# Side-chain changes in a minibinder against the small subunit of salicylate 5-hydroxylase

Target, the small oxygenase subunit of *Cupriavidus* salicylate 5-hydroxylase: MTTVETWQQVLLLYADYTAALDNKQWEKWPEFFLEQCVCNAQSHEAHICGLPMATPAFESCGLLMEKACANGIGAQDLHYRQQVGIPRILEDSGSQIRTETSYAVFRTTPDDTSAIHSVGRYLDTIARTDAGLKFASRVCILERRAIPDLLAGRCMSR

Starting binder, 92 residues: GPPRRLGEEVYDALPERAKELFRQNQAKMTIKKIGKFLMALSKMTKQLAAQLRQVVAESGGKTDAEVLEEMEEIAEELWEEFMEDFEEIMAQ

Computed backbone of the complex, before any changes:
Amino acid sequence: MTTVETWQQVLLLYADYTAALDNKQWEKWPEFFLEQCVCNAQSHEAHICGLPMATPAFESCGLLMEKACANGIGAQDLHYRQQVGIPRILEDSGSQIRTETSYAVFRTTPDDTSAIHSVGRYLDTIARTDAGLKFASRVCILERRAIPDLLAGRCMSR
Amino acid sequence: GPPRRLGEEVYDALPERAKELFRQNQAKMTIKKIGKFLMALSKMTKQLAAQLRQVVAESGGKTDAEVLEEMEEIAEELWEEFMEDFEEIMAQ
Repeated sequence: MTTVETWQQVLLLYADYTAALDNKQWEKWPEFFLEQCVCNAQSHEAHICGLPMATPAFESCGLLMEKACANGIGAQDLHYRQQVGIPRILEDSGSQIRTETSYAVFRTTPDDTSAIHSVGRYLDTIARTDAGLKFASRVCILERRAIPDLLAGRCMSR
Repeated sequence: GPPRRLGEEVYDALPERAKELFRQNQAKMTIKKIGKFLMALSKMTKQLAAQLRQVVAESGGKTDAEVLEEMEEIAEELWEEFMEDFEEIMAQ
């Protein structure tokens, strides 16, 4: 398989995964992963300092549960949308592809205000299988903006 | 803050209980179990929303306190059903 074909398939994996989340396709969600997929989360600070503080977690599980509960009643009447950046292929061993991908999750309230819910990046290992590309592992690196939202809100929203 | 409509706090309480349950157990959950958990959660919250709307629609002649008591009973019954689903998921 050519490098261009591989990059195209990686892009489709992320696009299809994001669409499944946005469309609440819970029955399809497990199909994007190997059965034995390992997903961990850590803070940006733990990652850059090399600390071994990763926990077994899907960073987006809170997001998935918020989406599952969005039935037009109560505080759960929120709309979440995830934007995934263009994946960078860090390594391709033939059987596995390692990627780094930025993400942002936006939240829209019933009053039509959209805001950033979370930002970070994924360090993924993707397996080539007979059924196509599937996630084999994911480390979610959670980041926070220190200053830009405050300055952007002051300058750009008004 | 205060609920926007009658029953919003009753509705919101169940998703919060489910989030805590998931948090306590997620290290023991495979991808397949997480998927089944999300499906069970979606089923419970859809049923809750539908039944709470029906209670409101049939509330003529009842006080708000009587309506809320019915809603809380429904929520607890649906939570018990969800817990049966959860225990089955974790036993797999």

The site centers on a target helix bearing Leu64, Met65, Ala68 and Cys69. The loop from Asn71 to Gln76 lies at one end, and a largely hydrophobic patch around Trp29, Phe33 and Phe58 at the other. The binder covers this surface with helices 1 and 2.

All structures and effects reported here are computed, not measured. Each round alters the parent sequence, meaning the best design so far, and is compared with it.

## The two helical faces

In round 1, introducing Leu38Ala/Thr45Met/Leu78Asn into the binder sharply decreases its predicted affinity. The variant has no reliable pose, so only the parent's contacts offer clues. Leu38 rests against target Leu64 and Met65, and Thr45 hydrogen-bonds to target Asn71 and the Ala68 backbone. Alanine removes hydrophobic bulk and methionine lacks the hydroxyl, so either could be costly. Leu78, in helix 3, has no lasting target contact but may support the fold.

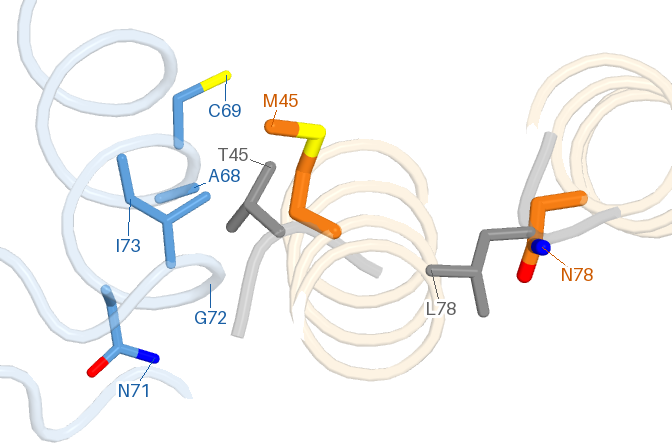
Thr45Met and Leu78Asn with target Ala68, Cys69 and Asn71, showing old side chains in gray, new ones in orange and target residues in blue. Only one of the repeated predictions is pictured each time, with dashes for its possible hydrogen bonds; the text goes by what most predictions agree on, which may be fewer bonds.

In round 2, Ala18Ile/Gln26Tyr/Lys46Arg and the parent sequence are about equivalent in predicted binding. Tyr26 lies against target Pro56 and Phe58, where glutamine met Ala57. Arg46 settles against target Asn71, while Ile18 only grazes Met65 and Cys69. The salt bridge from binder Lys19 to target Glu66 disappears, so gains and losses may cancel. The changes are not retained.

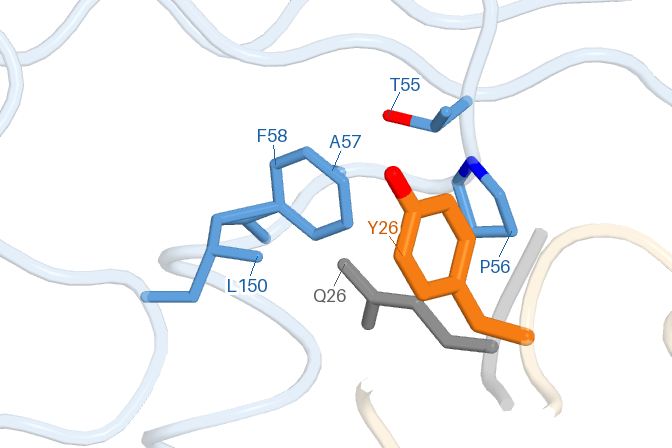
Gln26Tyr beside target Pro56, Ala57 and Phe58.

The result for Asp12Tyr/Lys19Arg/Ala27Glu, in round 3, is improved predicted binding. Tyr12 packs against target Gln76, replacing aspartate's contacts with Gly74 and the Ala75 backbone. Arg19 stays on target Met65 without the Glu66 salt bridge, and Glu27 finds no consistent partner. An aromatic ring may cover the loop better than a short carboxylate, although no change is tested alone. All three enter the parent sequence.

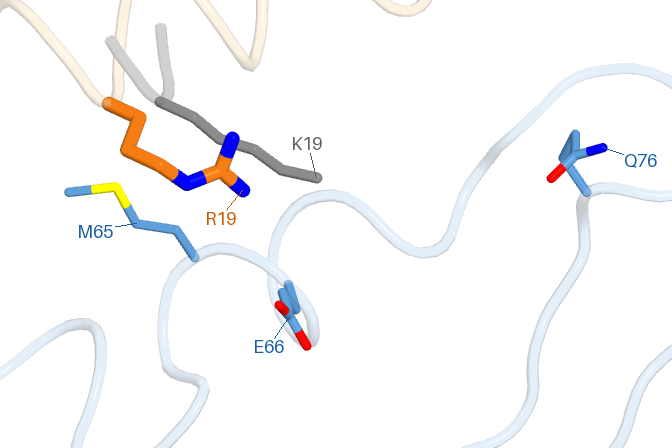
Lys19Arg with target Met65, Glu66 and Gln76.

Round 4's Phe22Glu/Lys46Arg/Arg53Gln is predicted to be highly unfavorable for binding, and no dependable complex emerges. In the parent, Phe22 contacts target Glu59 and Met65, Lys46 meets Asn71, and Arg53 hydrogen-bonds to the Gly72 backbone. Since Lys46Arg was tolerated in round 2, suspicion falls on the other changes. Glu22 in particular would replace a hydrophobic ring with a negative charge near an acidic target residue.

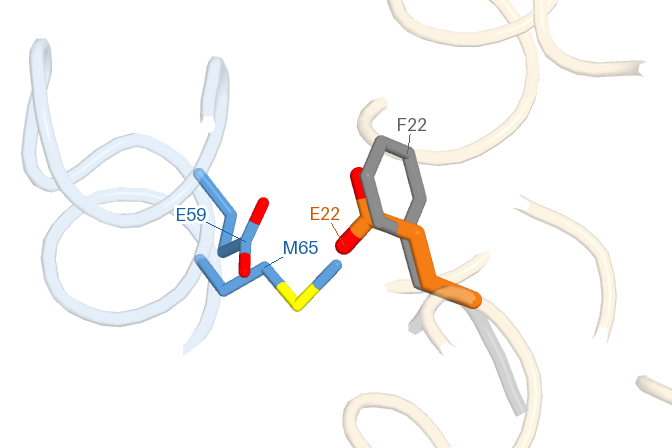
Phe22Glu, overlaid on the parent's pose, with target Glu59 and Met65.

## The patch around target Trp29

Introducing Gly7Val/Ile31Val/Arg53Lys in round 5 increases predicted affinity. Val7 reaches target Ile73, which glycine did not, and Lys53 packs there too, in place of arginine's bond to Gly72. Val31 keeps target Trp29, Pro30, Phe33 and Phe58 but lets go of Glu35 and Cys37. Better burial of Ile73 is a plausible, though unisolated, source of the gain. This variant becomes the parent sequence.

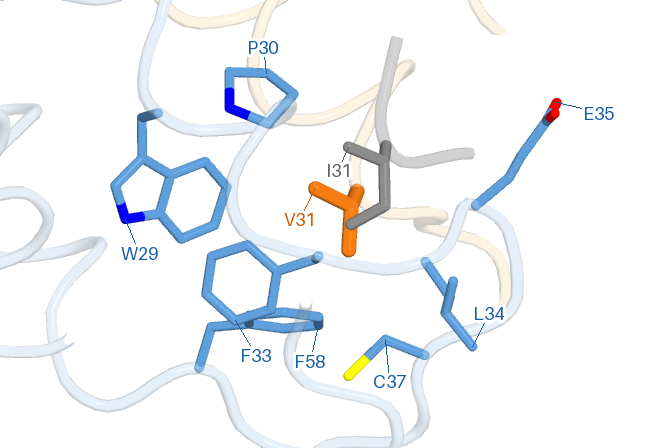
Ile31Val among target Trp29, Pro30, Phe33 and Phe58.

Compared with that parent, round 6's Glu8Phe/Val31Tyr/Leu41Val is predicted to bind far more weakly. Tyr31 extends to target Cys37, Val38 and Cys39 and forms a main-chain hydrogen bond with Cys37, but leaves Pro30 and Phe58. Phe8 retains only target Gly74, losing Ile73 and the bond to the Ala75 backbone. The shorter Val41 keeps target Met65 but not Ala68 or Cys69. These losses may outweigh the tyrosine's added reach.

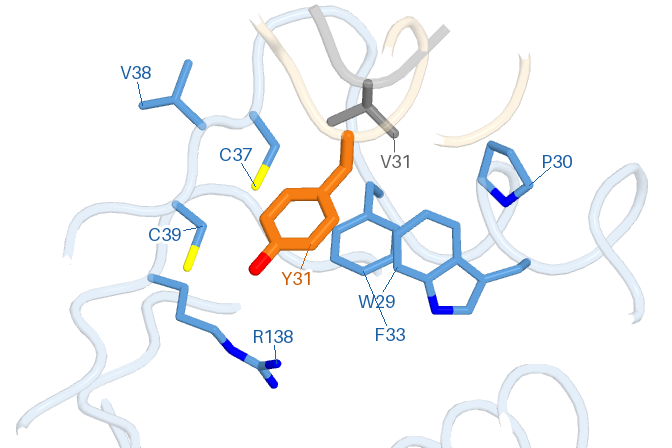
Val31Tyr with target Trp29, Phe33, Cys37, Val38 and Cys39.

For Phe22Tyr/Val31Met, round 7 predicts improved binding. Met31 reaches the same Cys37 to Cys39 stretch of the target as tyrosine did, with backbone hydrogen bonds to Cys37 and Trp29, yet it also holds Phe58. A flexible hydrophobic chain may fit this recess better than a rigid ring. Tyr22 preserves packing on target Cys61 and Met65, though not Leu151. The two contributions cannot be separated, and both changes are carried forward.

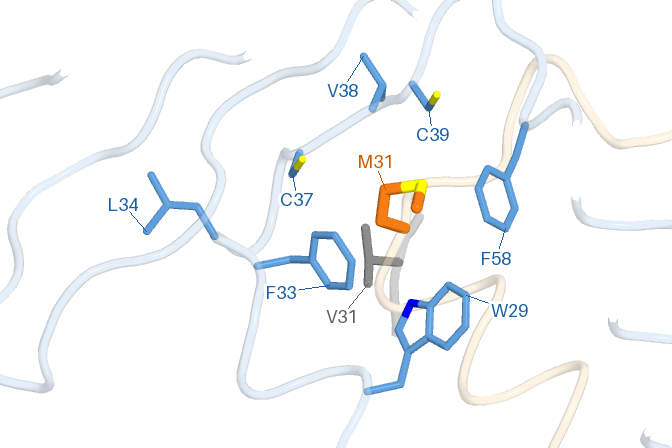
Val31Met with target Trp29, Phe33, Cys37, Cys39 and Phe58.

In round 8, Lys32Tyr/Ile34His/Leu41Val is strongly unfavorable for predicted binding. Tyr32 gives up lysine's salt bridge to target Glu35 and its contact with Phe33. His34 moves from target Phe58 toward Trp29, Cys61 and Leu64, placing a polar ring in nonpolar surroundings. Val41 again falls short of target Ala68 and Cys69. Its presence in two weaker variants suggests, without proving, that leucine's length matters.

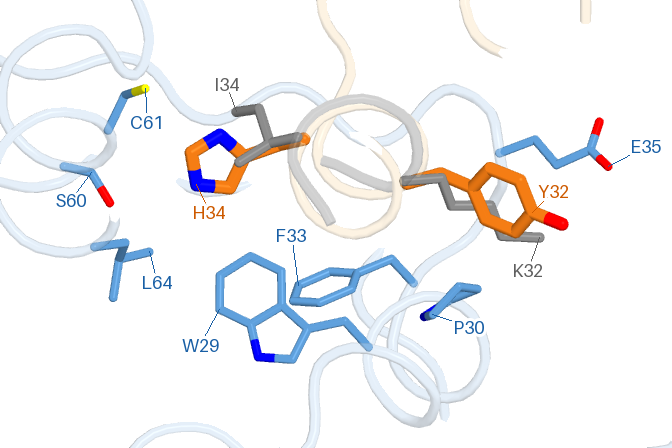
Lys32Tyr and Ile34His with target Trp29, Pro30, Glu35, Cys61 and Leu64.

## The central target helix and its surroundings

Introducing Val7Ile/Arg19Tyr/Lys46Asn in round 9 greatly lowers predicted affinity. Ile7 still meets target Ile73, and Asn46 gains a hydrogen bond to Asn71. Tyr19 packs on target Met65 and Leu151 but lacks arginine's bond to the Gly62 backbone. Binder Tyr22 also slips off Met65, and Tyr12 loses its packing on Ile73. The ring at position 19 may disturb the seating of helix 1, though the contacts do not single out a cause.

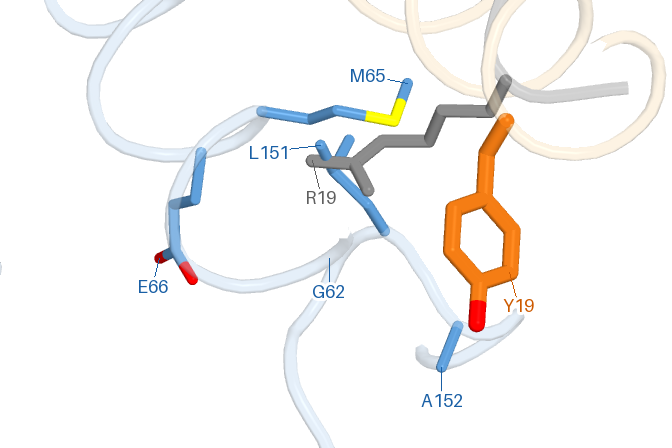
Arg19Tyr with target Gly62, Met65 and Leu151.

Round 10 finds binder Ala65Glu roughly equivalent to the parent sequence in predicted binding. Neither side chain at this helix 3 position engages the target, which probably explains the tolerance. Binder Met31 loses target Cys39 without evident cost, and the parent is kept.

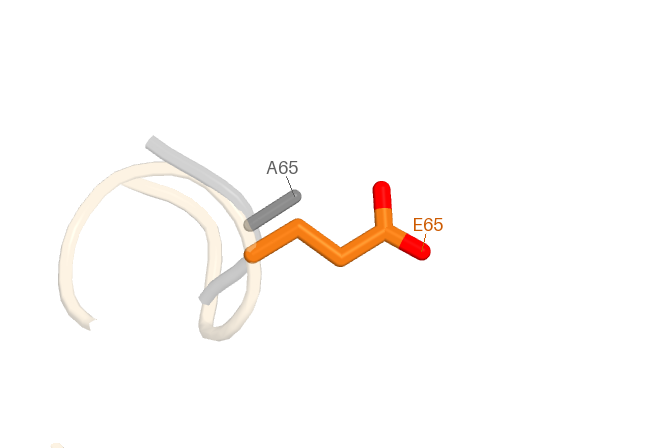
Binder Ala65Glu, with no target residue near enough to draw.

Ser42Trp alone, in round 11, gives much poorer predicted binding. Serine sits against target Ala68, and tryptophan keeps that contact while adding Asn71. Farther away, binder Tyr12 loses its hydrogen bond to the target Ile73 backbone. The bulky indole probably prevents the helices from meeting as before, so an added contact need not mean a better fit.

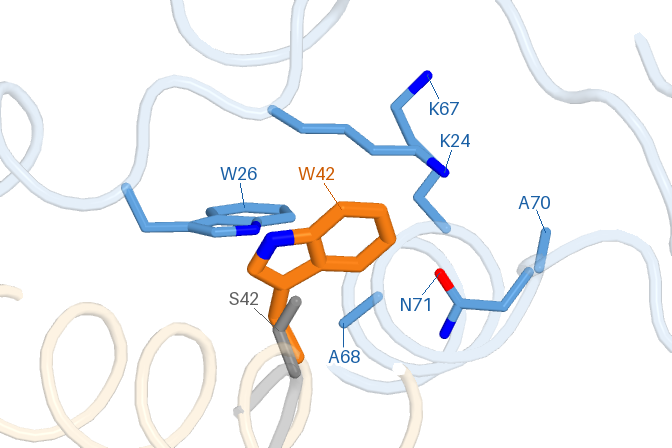
Ser42Trp with target Trp26, Lys67, Ala68 and Asn71.

Tyr22Ser/Lys32Arg/Met39Thr, in round 12, is predicted to be very unfavorable. Ser22 touches target Phe58 instead of Cys61 and Met65, and Thr39 scarcely reaches target Trp26 and Glu27, against which methionine packed. Arg32 keeps the Glu35 salt bridge and adds bonds to the target backbone at Pro30 and Phe33, but approaches the like-charged Lys134. Lost packing and charge repulsion could both contribute.

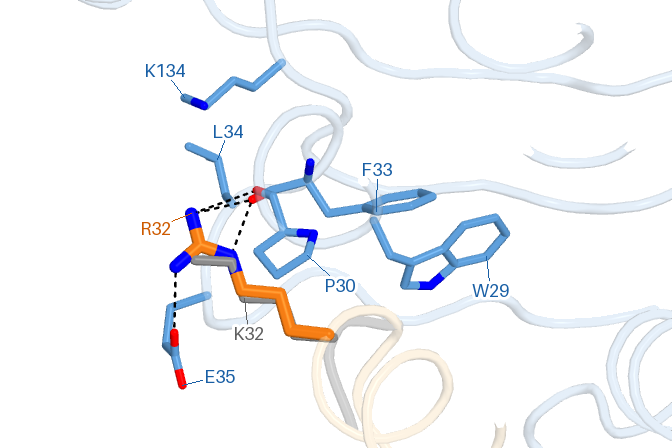
Lys32Arg with target Pro30, Phe33, Glu35 and Lys134.

In round 13, introducing Lys32Ala/Leu38Glu/Leu41Phe steeply reduces predicted affinity and leaves the pose unresolved. Judging from the parent, Ala32 forfeits the salt bridge to target Glu35, and Glu38 puts a charge where leucine meets target Trp26, Leu64 and Met65. Phe41 may also crowd target Met65, Ala68 and Cys69.

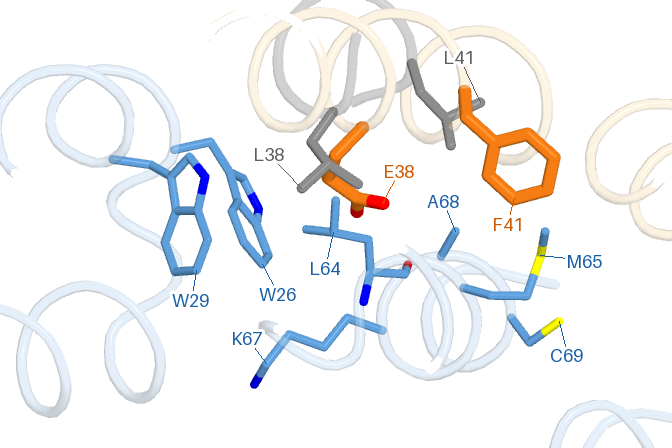
Leu38Glu and Leu41Phe with target Trp26, Leu64, Met65, Ala68 and Cys69.

## Helix 1 and the binder's N-terminus

Relative to the parent sequence, round 14's Pro2Leu is predicted to bind more strongly. Neither residue makes steady contact with the target, so direct contacts do not explain the gain. Further along, binder Tyr12 acquires a hydrogen bond to target Gln76, and both Tyr12 and Pro15 pack on target Cys155. Removing proline may alter the start of helix 1 and thus its placement. The change is retained.

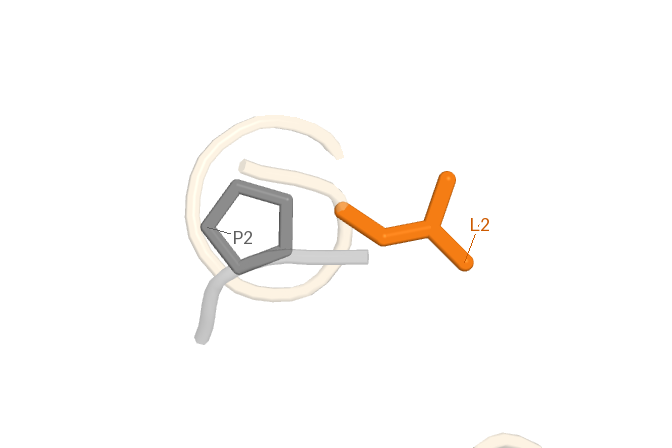
Pro2Leu, with no target residue close enough to be shown.

The outcome for Tyr22Trp in round 15 is far poorer predicted binding. Tryptophan keeps target Cys61 and Met65 but loses Leu151, which tyrosine contacts in this parent. Binder Tyr12 also loses target Ile73 and Gln76, bonding to the Gly74 backbone instead. The larger ring seems to shift helix 1, with consequences well beyond its own position.

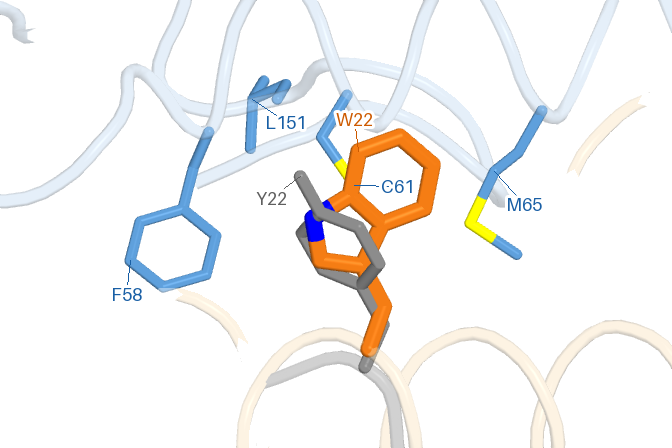
Tyr22Trp with target Phe58, Cys61, Met65 and Leu151.

## The interface as a whole

The best design is that of round 14, carrying Pro2Leu/Gly7Val/Asp12Tyr/Lys19Arg/Phe22Tyr/Ala27Glu/Ile31Met/Arg53Lys. It is predicted to bind far better than the starting binder, with a confidently modelled interface.

Its sequence: GLPRRLVEEVYYALPERARELYRQNQEKMTMKKIGKFLMALSKMTKQLAAQLKQVVAESGGKTDAEVLEEMEEIAEELWEEFMEDFEEIMAQ

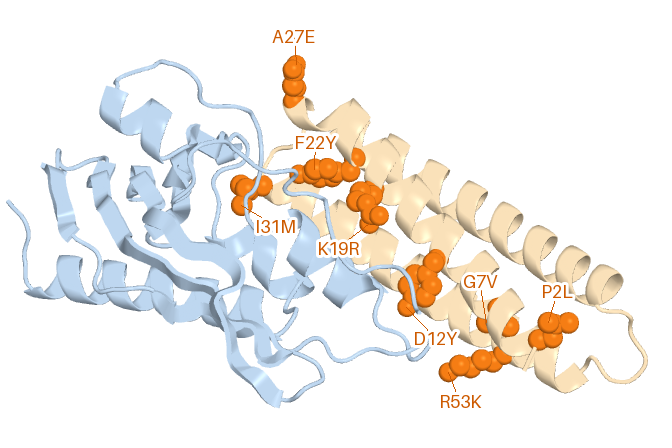
The final complex, with the target in pale blue, the binder in pale orange and side chains that differ from the start as orange spheres.

The predictions favor a hydrophobic core of closely matched size over target Met65, formed by binder Phe37, Leu38, Leu41 and a phenylalanine or tyrosine at position 22. At one end they favor the flexible Met31 reaching target Phe33, Cys37 and Phe58, with Lys32 paired to Glu35 and Met39 on Trp26. At the other, binder Val7, Tyr12 and Lys53 cover target Ile73, while Tyr11 and Thr45 hydrogen-bond to Asn71 and the nearby backbone. Binder position 42 appears to need a small side chain, and leucine is preferred to proline at position 2.

The clearest substitutions to avoid are tryptophan at binder position 22 or 42, each tested alone. The predictions also disfavor small or acidic residues at 22 and 38, a shorter or bulkier residue at 41, and loss of Lys32, although that evidence comes only from combined changes.